We started with a 64-residue helical minibinder, set against the HTH-type transcriptional regulator YuzN.

The target sequence: MNLEKDTIFKALADSTRRLILDELSERNELTLYELTVRLIMKHGLSISRQAISKHLTTLEDAGLVMSKRKGKYRVLIFNNEPLKNLLKGWVE

The starting design: SSLSKSEKEELEIIAEILEFIARLIRRQDGRKGGSKESKEELKEILKALAKPIAAIAKILEANQ

Folding the sequences together gives this model.
């Protein structure tokens, strides 16, 4: 398994990071605020903004999340390409 | 054969990750209209995932 695939598995080994990706995959885009509200209010997580930010950095480093500015907001986008590439290696 | 507690936990995490990946890919394929070629590719990948997930589940069940 190459280093990129190992990075993806490490990023997905945490249940909070999987929940973040669940929310982002259900919508085209979420602002950081919307994601935070969903994690705390919908999913009942007891999690700080600092912890959410660290999870997002890990996911961005793995290529699974991208962010951009839309006005004054940070908008988060799920990127499924690394997952598709990982699974192509499984089939081969 | 028997597995250590640590090995059993690792297999459980791997199985959770694989099932999660499959779920995300199915959701994206069904929700976002990618090209037809992309959708067929994702379906082939999902079919290929079913076997290793079942094998891991079988190993974990046998070691309950």
């Amino acid at each position: 398994m190459n280093l990129e695939k190992d990075t993806i598995f490490k990023a997905l080994a945490d249940s909070t990071r999987r929940l973040i990706l669940d929310e982002l995959s259900e919508r085209n885009e979420l602002t950081l605020y919307e994601l935070t509200v969903r994690l705390i209010m919908k999913h009942g997580l007891s999690i700080s903004r600092q912890a959410i930010s660290k999870h997002l950095t890990t996911l961005e480093d793995a290529g699974l999340v991208m962010s951009k500015r839309k006005g004054k907001y940070r908008v988060l986008i799920f990127n499924n390409e690394p997952l598709k590439n990982l699974l192509k290696g499984w089939v081969e | 054969s028997s597995l250590s507690k640590s090995e059993k936990e690792e297999l459980e995490i791997i199985a959770e990750i694989l099932e999660f990946i499959a779920r995300l890919i199915r959701r994206q394929d069904g929700r976002k209209g990618g090209s037809k070629e992309s959708k067929e590719e994702l379906k082939e990948i999902l079919k290929a995932l079913a076997k290793p997930i079942a094998a891991i589940a079988k190993i974990l069940e046998a070691n309950q």

Every structure and outcome here came from computation rather than measurement.

The binder's first helix made most of the contacts. Its I17, L18, F20, I21 and L24 covered a largely hydrophobic patch including the target's F9, L12, L21, F78, L83 and W90. Alongside, binder E16 formed a salt bridge with target R18, and binder R23 and R27 paired with target D22. The second helix laid I45, A48 and L49 against the target's L87 and V91.

## Candidate 1

We began with E to R at position 12, F to H at position 20 and K to R at position 43. Of the old residues, only F20 had steady partners, the target's L12, R18 and L21. The calculation disfavored the combination and could not place it reliably. Position 20 was the natural suspect, though the effects could not be separated.

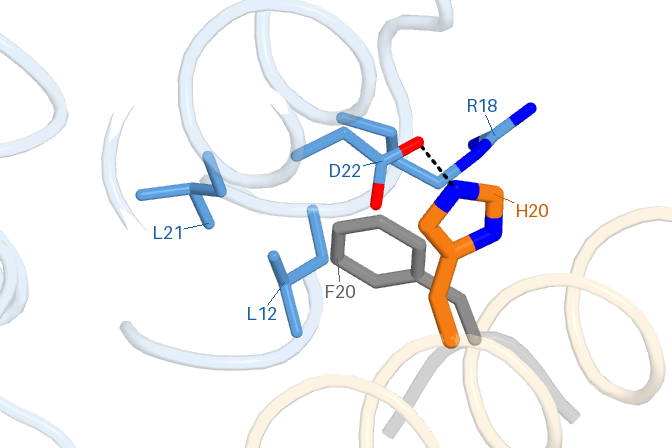
F to H at position 20, with the old side chain gray, the new one orange, and target L12, R18, L21 and D22 blue. Each close-up shows one of several predicted models, with close polar atoms joined by dashes; the description keeps to bonds found in a majority of the models.

## Candidate 2

Next came I to Y at position 17, R to D at position 27 and R to K at position 31. I17 had touched target F9, L12 and A13; both arginines had touched target E26, with R27 also bonding to the target's D22 and S25. This candidate was disfavored, and its position on the target was uncertain. An aspartate facing acidic D22 and E26 may have turned attraction into repulsion.

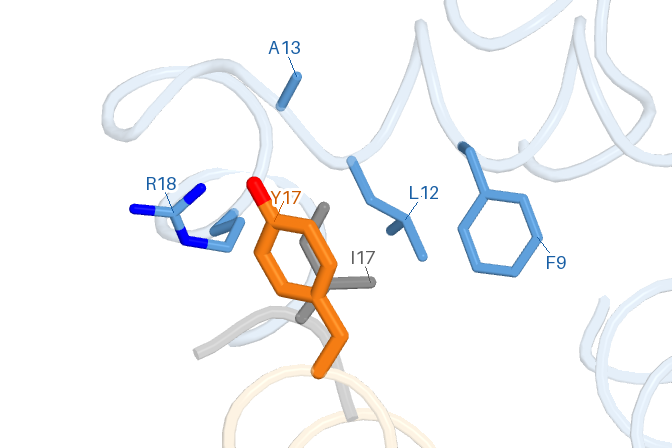
I to Y at position 17, beside target F9, L12, A13 and R18.

## Candidate 3

This candidate combined L to F at position 18, R to P at position 31 and L to I at position 49. The old residues had met target F9 and W90, E26, and L87, respectively. The calculation had no preference, so the starting design stayed. F18 added target L87, I49 kept it, and binder Q28 reached target S25, while P31 lost contact. Gains and losses perhaps cancelled.

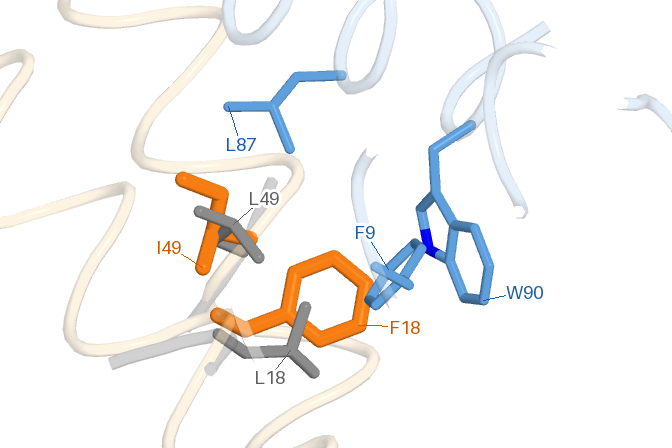
L to F at position 18 and L to I at position 49, with target F9, L87 and W90.

## Candidate 4

A single mutation followed, I to L at position 25, where isoleucine had only grazed target L87. The calculation favored it, making this the best design so far. Leucine rested against target N80, suggesting that moving the side chain's branch outward improved the fit.

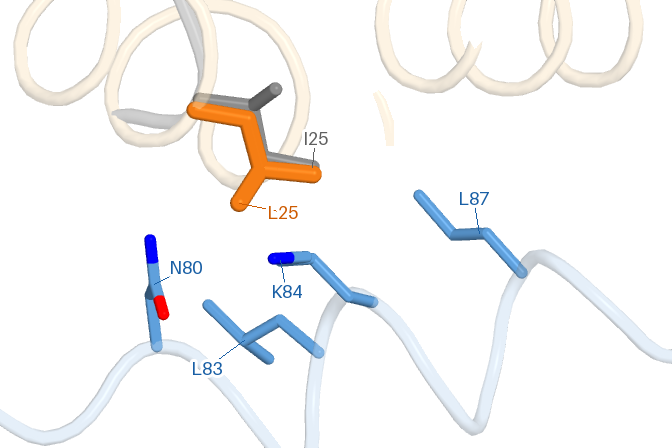
I to L at position 25, near target N80, L83, K84 and L87.

## Candidate 5

On that background came L to V at position 18 and F to H at position 20. L18 had lain against target F9 and W90, and F20 against target R18 and L21. The pair was disfavored, with no dependable placement. Valine may have been too short for the aromatic rings, although histidine could also have contributed.

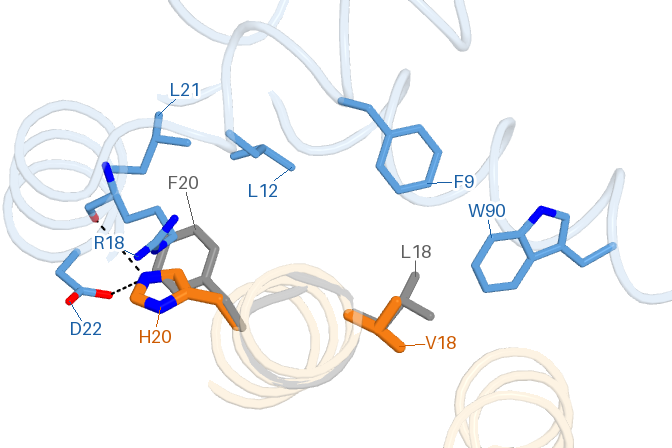
F to H at position 20 and L to V at position 18, with target F9, R18, L21 and W90.

## Candidate 6

Then F to H at position 20 was tried alone, replacing the ring beside target R18 and L21. The calculation disfavored it. Histidine touched target R18 and hydrogen-bonded to its backbone and to target D22, but left L21. In this background, the new bonds apparently did not repay the lost hydrophobic contact.

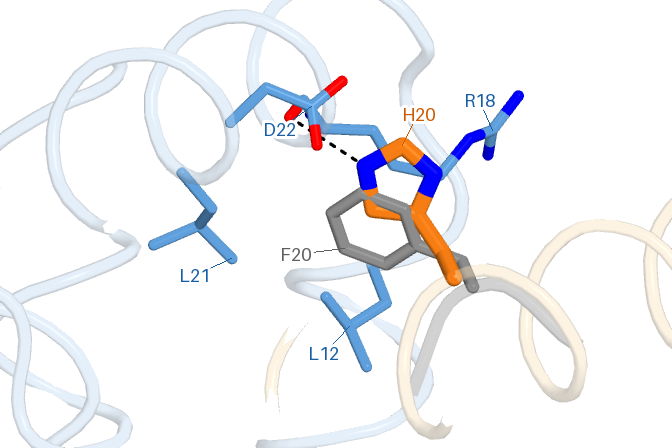
F to H at position 20, among target L12, R18, L21 and D22.

## Candidate 7

With F to D at position 20, an acid replaced that same ring against target R18 and L21. This was strongly disfavored, and no reliable arrangement emerged. A plausible reason was that aspartate both gave up packing and brought negative charge close to target D22.

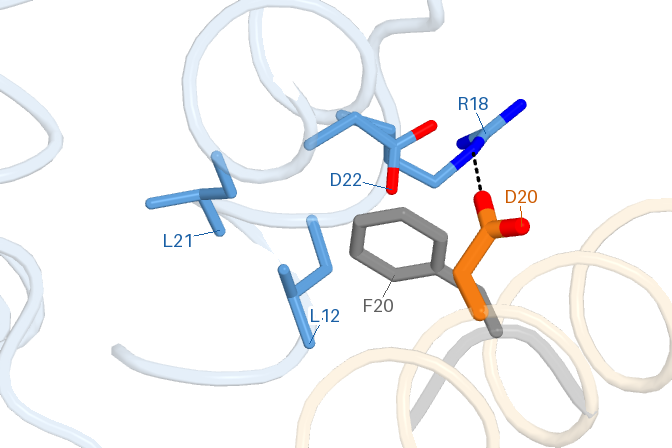
F to D at position 20, with target L12, R18, L21 and D22.

## Candidate 8

On the second helix came I to L at position 45 and P to K at position 52. I45 had touched target K84 and L87, and P52 target W90. The calculation strongly favored the pair, and both were carried forward. L45 added target K88 to the old contacts, while K52 stayed on W90. Leucine may have fitted better, and removing proline may have steadied the helix, but neither was tested alone.

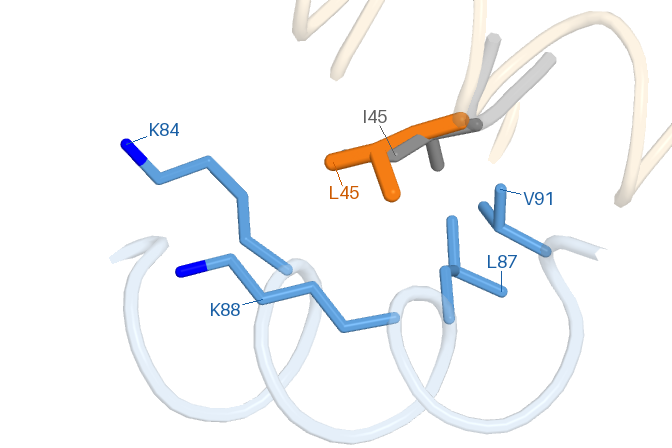
I to L at position 45, beside target K84, L87, K88 and V91.

## Candidate 9

Here we had I to W at position 14, Q to W at position 28 and A to V at position 48. I14 had contacted target L3, Q28 target F78 and N80, and A48 target W90 and V91. The set was disfavored. W14 lost L3, V48 lost V91, and W28 gave up a hydrogen bond to N80. Those losses seemingly outweighed new contacts from binder W28 and R31 around target S25 to R27.

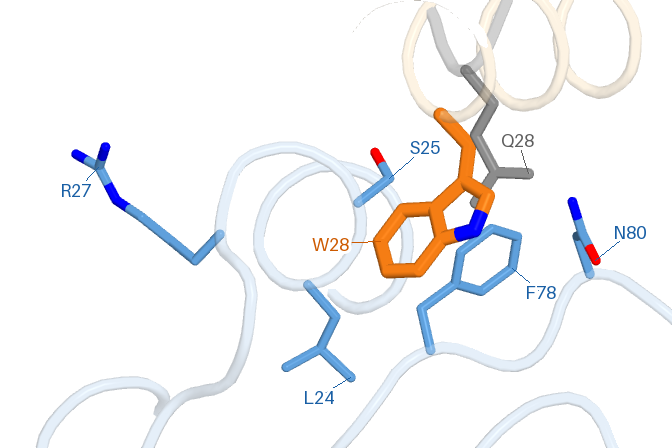
Q to W at position 28, near target S25, F78 and N80.

## Candidate 10

The mutation A to W at position 48 replaced a methyl group lying against target W90 and V91. It was disfavored by a wide margin. Tryptophan touched target L87, K88 and V91 but no longer W90. Its bulk probably kept the helix from sitting as closely as alanine allowed.

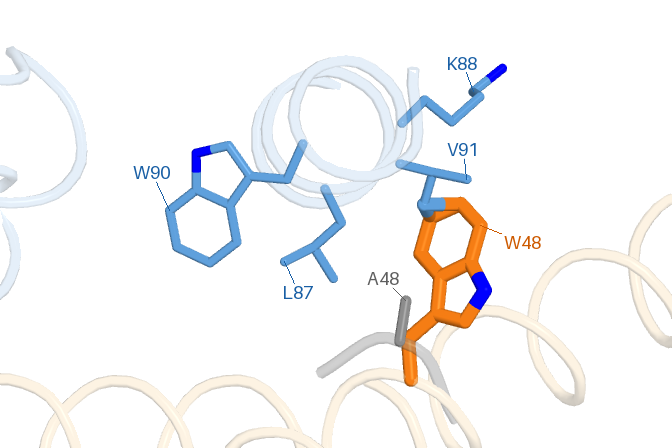
A to W at position 48, with target L87, K88, W90 and V91.

## Candidate 11

This candidate carried F to Y at position 20, I to V at position 21 and L to M at position 24. Together, the old residues had covered target L12, R18, L21, F78 and L83. The calculation strongly disfavored it. Y20 hydrogen-bonded to target D22 and the R18 backbone, and M24 added target S25, but neither Y20 nor V21 reached target L12. Binder R27 also stopped packing against target S25 and E26. Thinner hydrophobic coverage was a likely cost.

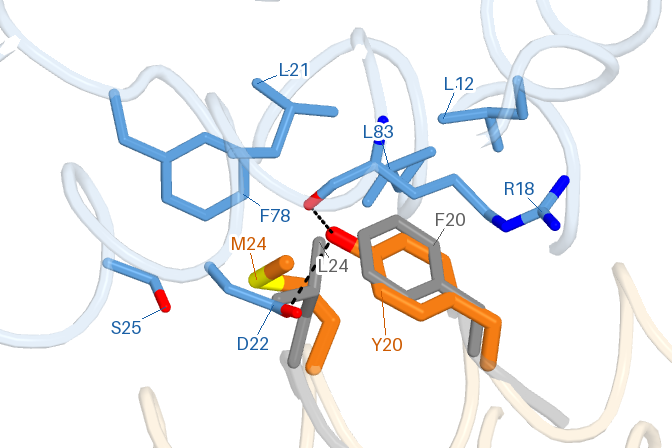
F to Y at position 20 and L to M at position 24, with target L12, R18, L21, D22 and F78.

## Candidate 12

Next were I to Y at position 14, I to V at position 17 and L to R at position 18. The originals had lain across target L3, F9, L12, A13 and W90. Heavily disfavored by the calculation, this candidate had no trustworthy placement. Burying arginine's charge by F9 and W90 may have been costly, though the other mutations could have shared the blame.

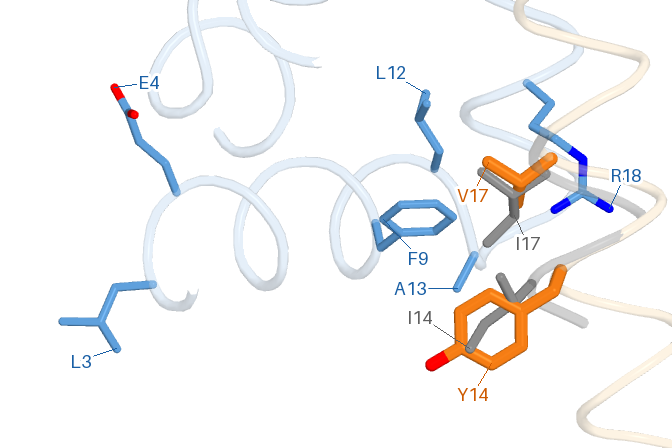
I to V at position 17 and I to Y at position 14, near target L3, F9, L12 and A13.

## Candidate 13

We then saw F to E at position 20, L to W at position 25 and R to H at position 31. F20 had touched target L12, R18 and L21, L25 had brushed target N80, K84 and L87, and R31 had hydrogen-bonded to target S25 and N28. The result was strongly disfavored, and its contacts could not be trusted. Glutamate may have repelled target D22, and tryptophan may have crowded its site.

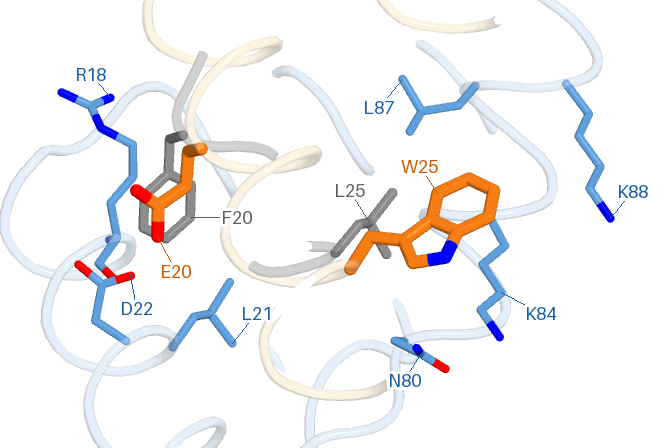
F to E at position 20 and L to W at position 25, with target R18, D22, N80 and L87.

## Candidate 14

The mutation E to D at position 10 shortened an acid lying near the target's acidic E4. The calculation was indifferent, and glutamate was retained. Aspartate remained near the same negative charge, so any repulsion presumably persisted.

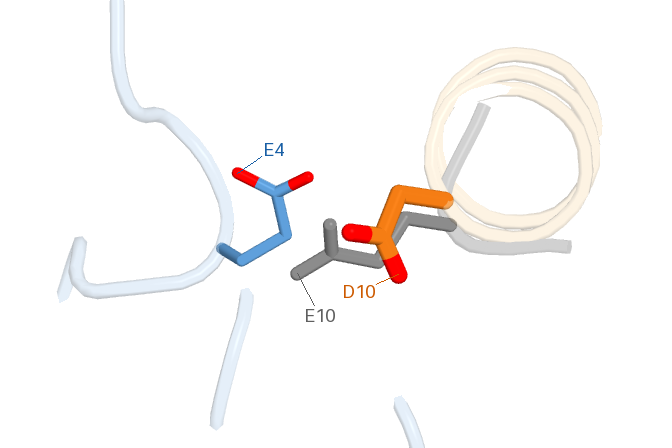
E to D at position 10, beside target E4.

## Candidate 15

With F to N at position 20, a small amide replaced the ring on target L12, R18 and L21. It was neither favored nor disfavored, and was not kept. Asparagine touched target R18 and hydrogen-bonded to target D22. Elsewhere, binder L24 reached target L83, binder R27 paired with target E26, and binder R31 bonded to the target's R27 backbone. These gains may have offset the missing ring.

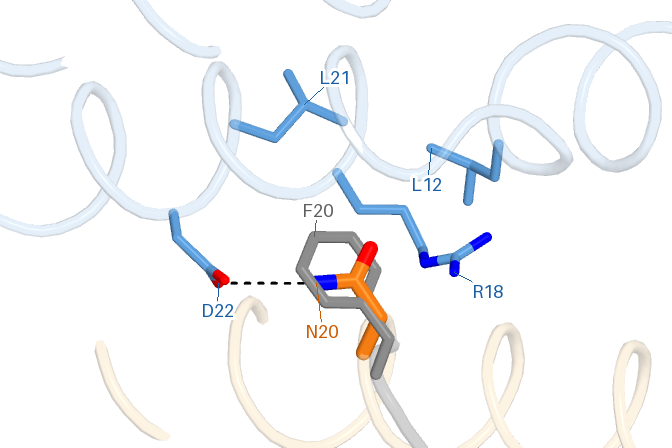
F to N at position 20, among target L12, R18, L21 and D22.

## Candidate 16

This candidate joined E to R at position 12, I to L at position 13 and F to H at position 20. Only F20 had held steady contacts, with target L12, R18 and L21. The calculation favored the trio, which became the best design so far. R12 made no lasting contact, L13 reached target A13, and H20 bonded to target D22 and the R18 backbone. Binder L24 gained target L83, and R31 target E26. Since histidine alone had been disfavored earlier, its value may have depended on its companions or the altered second helix.

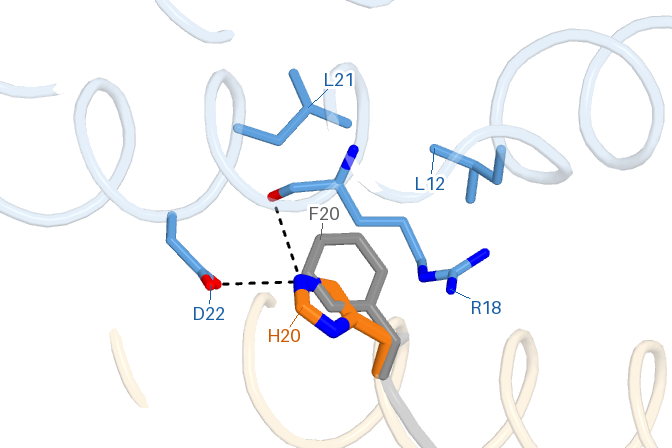
F to H at position 20, beside target L12, R18, L21 and D22.

## Candidate 17

Two lysines without steady target contacts changed next, K to N at position 32 and K to R at position 51. The calculation rated this level with the best design so far, which stayed. N32 found no partner and R51 only skimmed target W90, V91 and E92, probably too lightly to matter. Binder R31 gained packing against target N28, while L13 lost target A13.

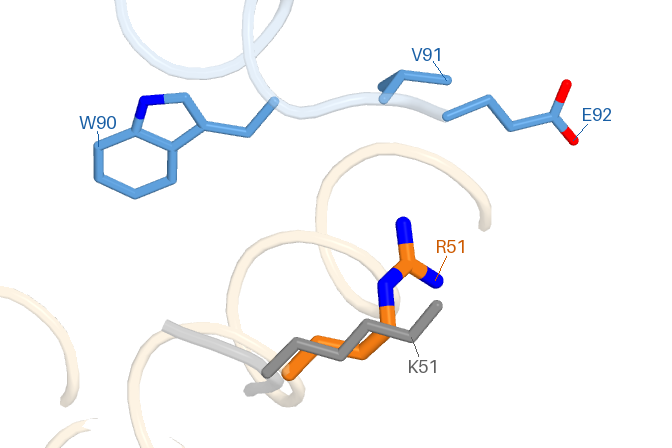
K to R at position 51, near target W90, V91 and E92.

## Candidate 18

Here the mutations were I to Y at position 14, L to F at position 18 and L to I at position 49. I14 had touched target L3, L18 target F9 and W90, and L49 target L87. The calculation disfavored them. F18 kept the same partners, I49 added target W90 and binder E44 reached target V91, but Y14 lost L3. The mutations at 18 and 49 had appeared in a neutral candidate, which pointed tentatively to position 14.

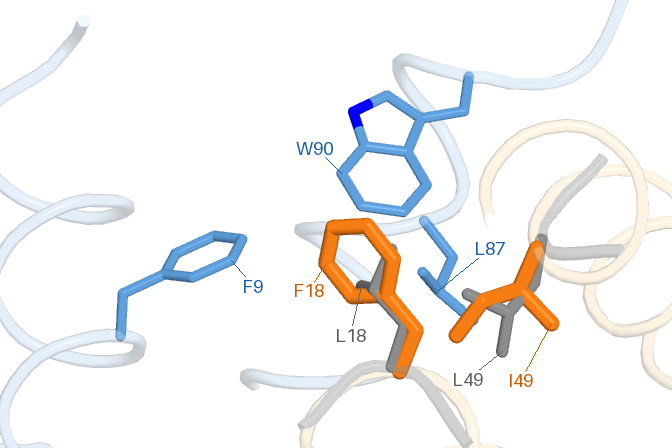
L to F at position 18 and L to I at position 49, beside target F9, L87 and W90.

## The design and its target

The best design overall was candidate 16: SSLSKSEKEELRLIAEILEHIARLLRRQDGRKGGSKESKEELKELLKALAKKIAAIAKILEANQ

It carried R12, L13, H20, L25, L45 and K52. The calculation strongly favored it over the start and predicted its interface with confidence.

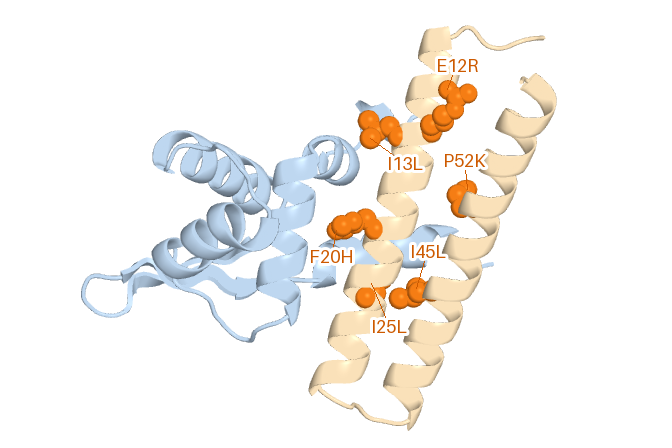
The whole final complex, with the target pale blue, the binder pale orange and side chains that differ from the start as orange spheres.

So what did this target want? The predictions favored a hydrophobic face on the binder's first helix, with I14, I17, L18, I21 and L24 covering target L3, F9, L12, L21, F78, L83 and W90, and leucine over isoleucine at 25. Beside that face, binder E16 and R27 matched the charges of target R18 and D22. On the second helix, they favored L45 and K52 together, with a small alanine at 48 and an aliphatic residue at 49, against the target's stretch from K84 to V91.

Binder position 20 accommodated either phenylalanine for packing or a neutral hydrogen-bonding partner for target D22, with asparagine breaking even and histidine favored only in one combination. The predictions argued most directly against aspartate at 20 and tryptophan at 48. With less certainty, because other mutations came along, they also argued against glutamate or tyrosine at 20, large aromatics at 14 and 25, a charge at 18, an acid at 27, and trimming the central hydrophobic residues to valine.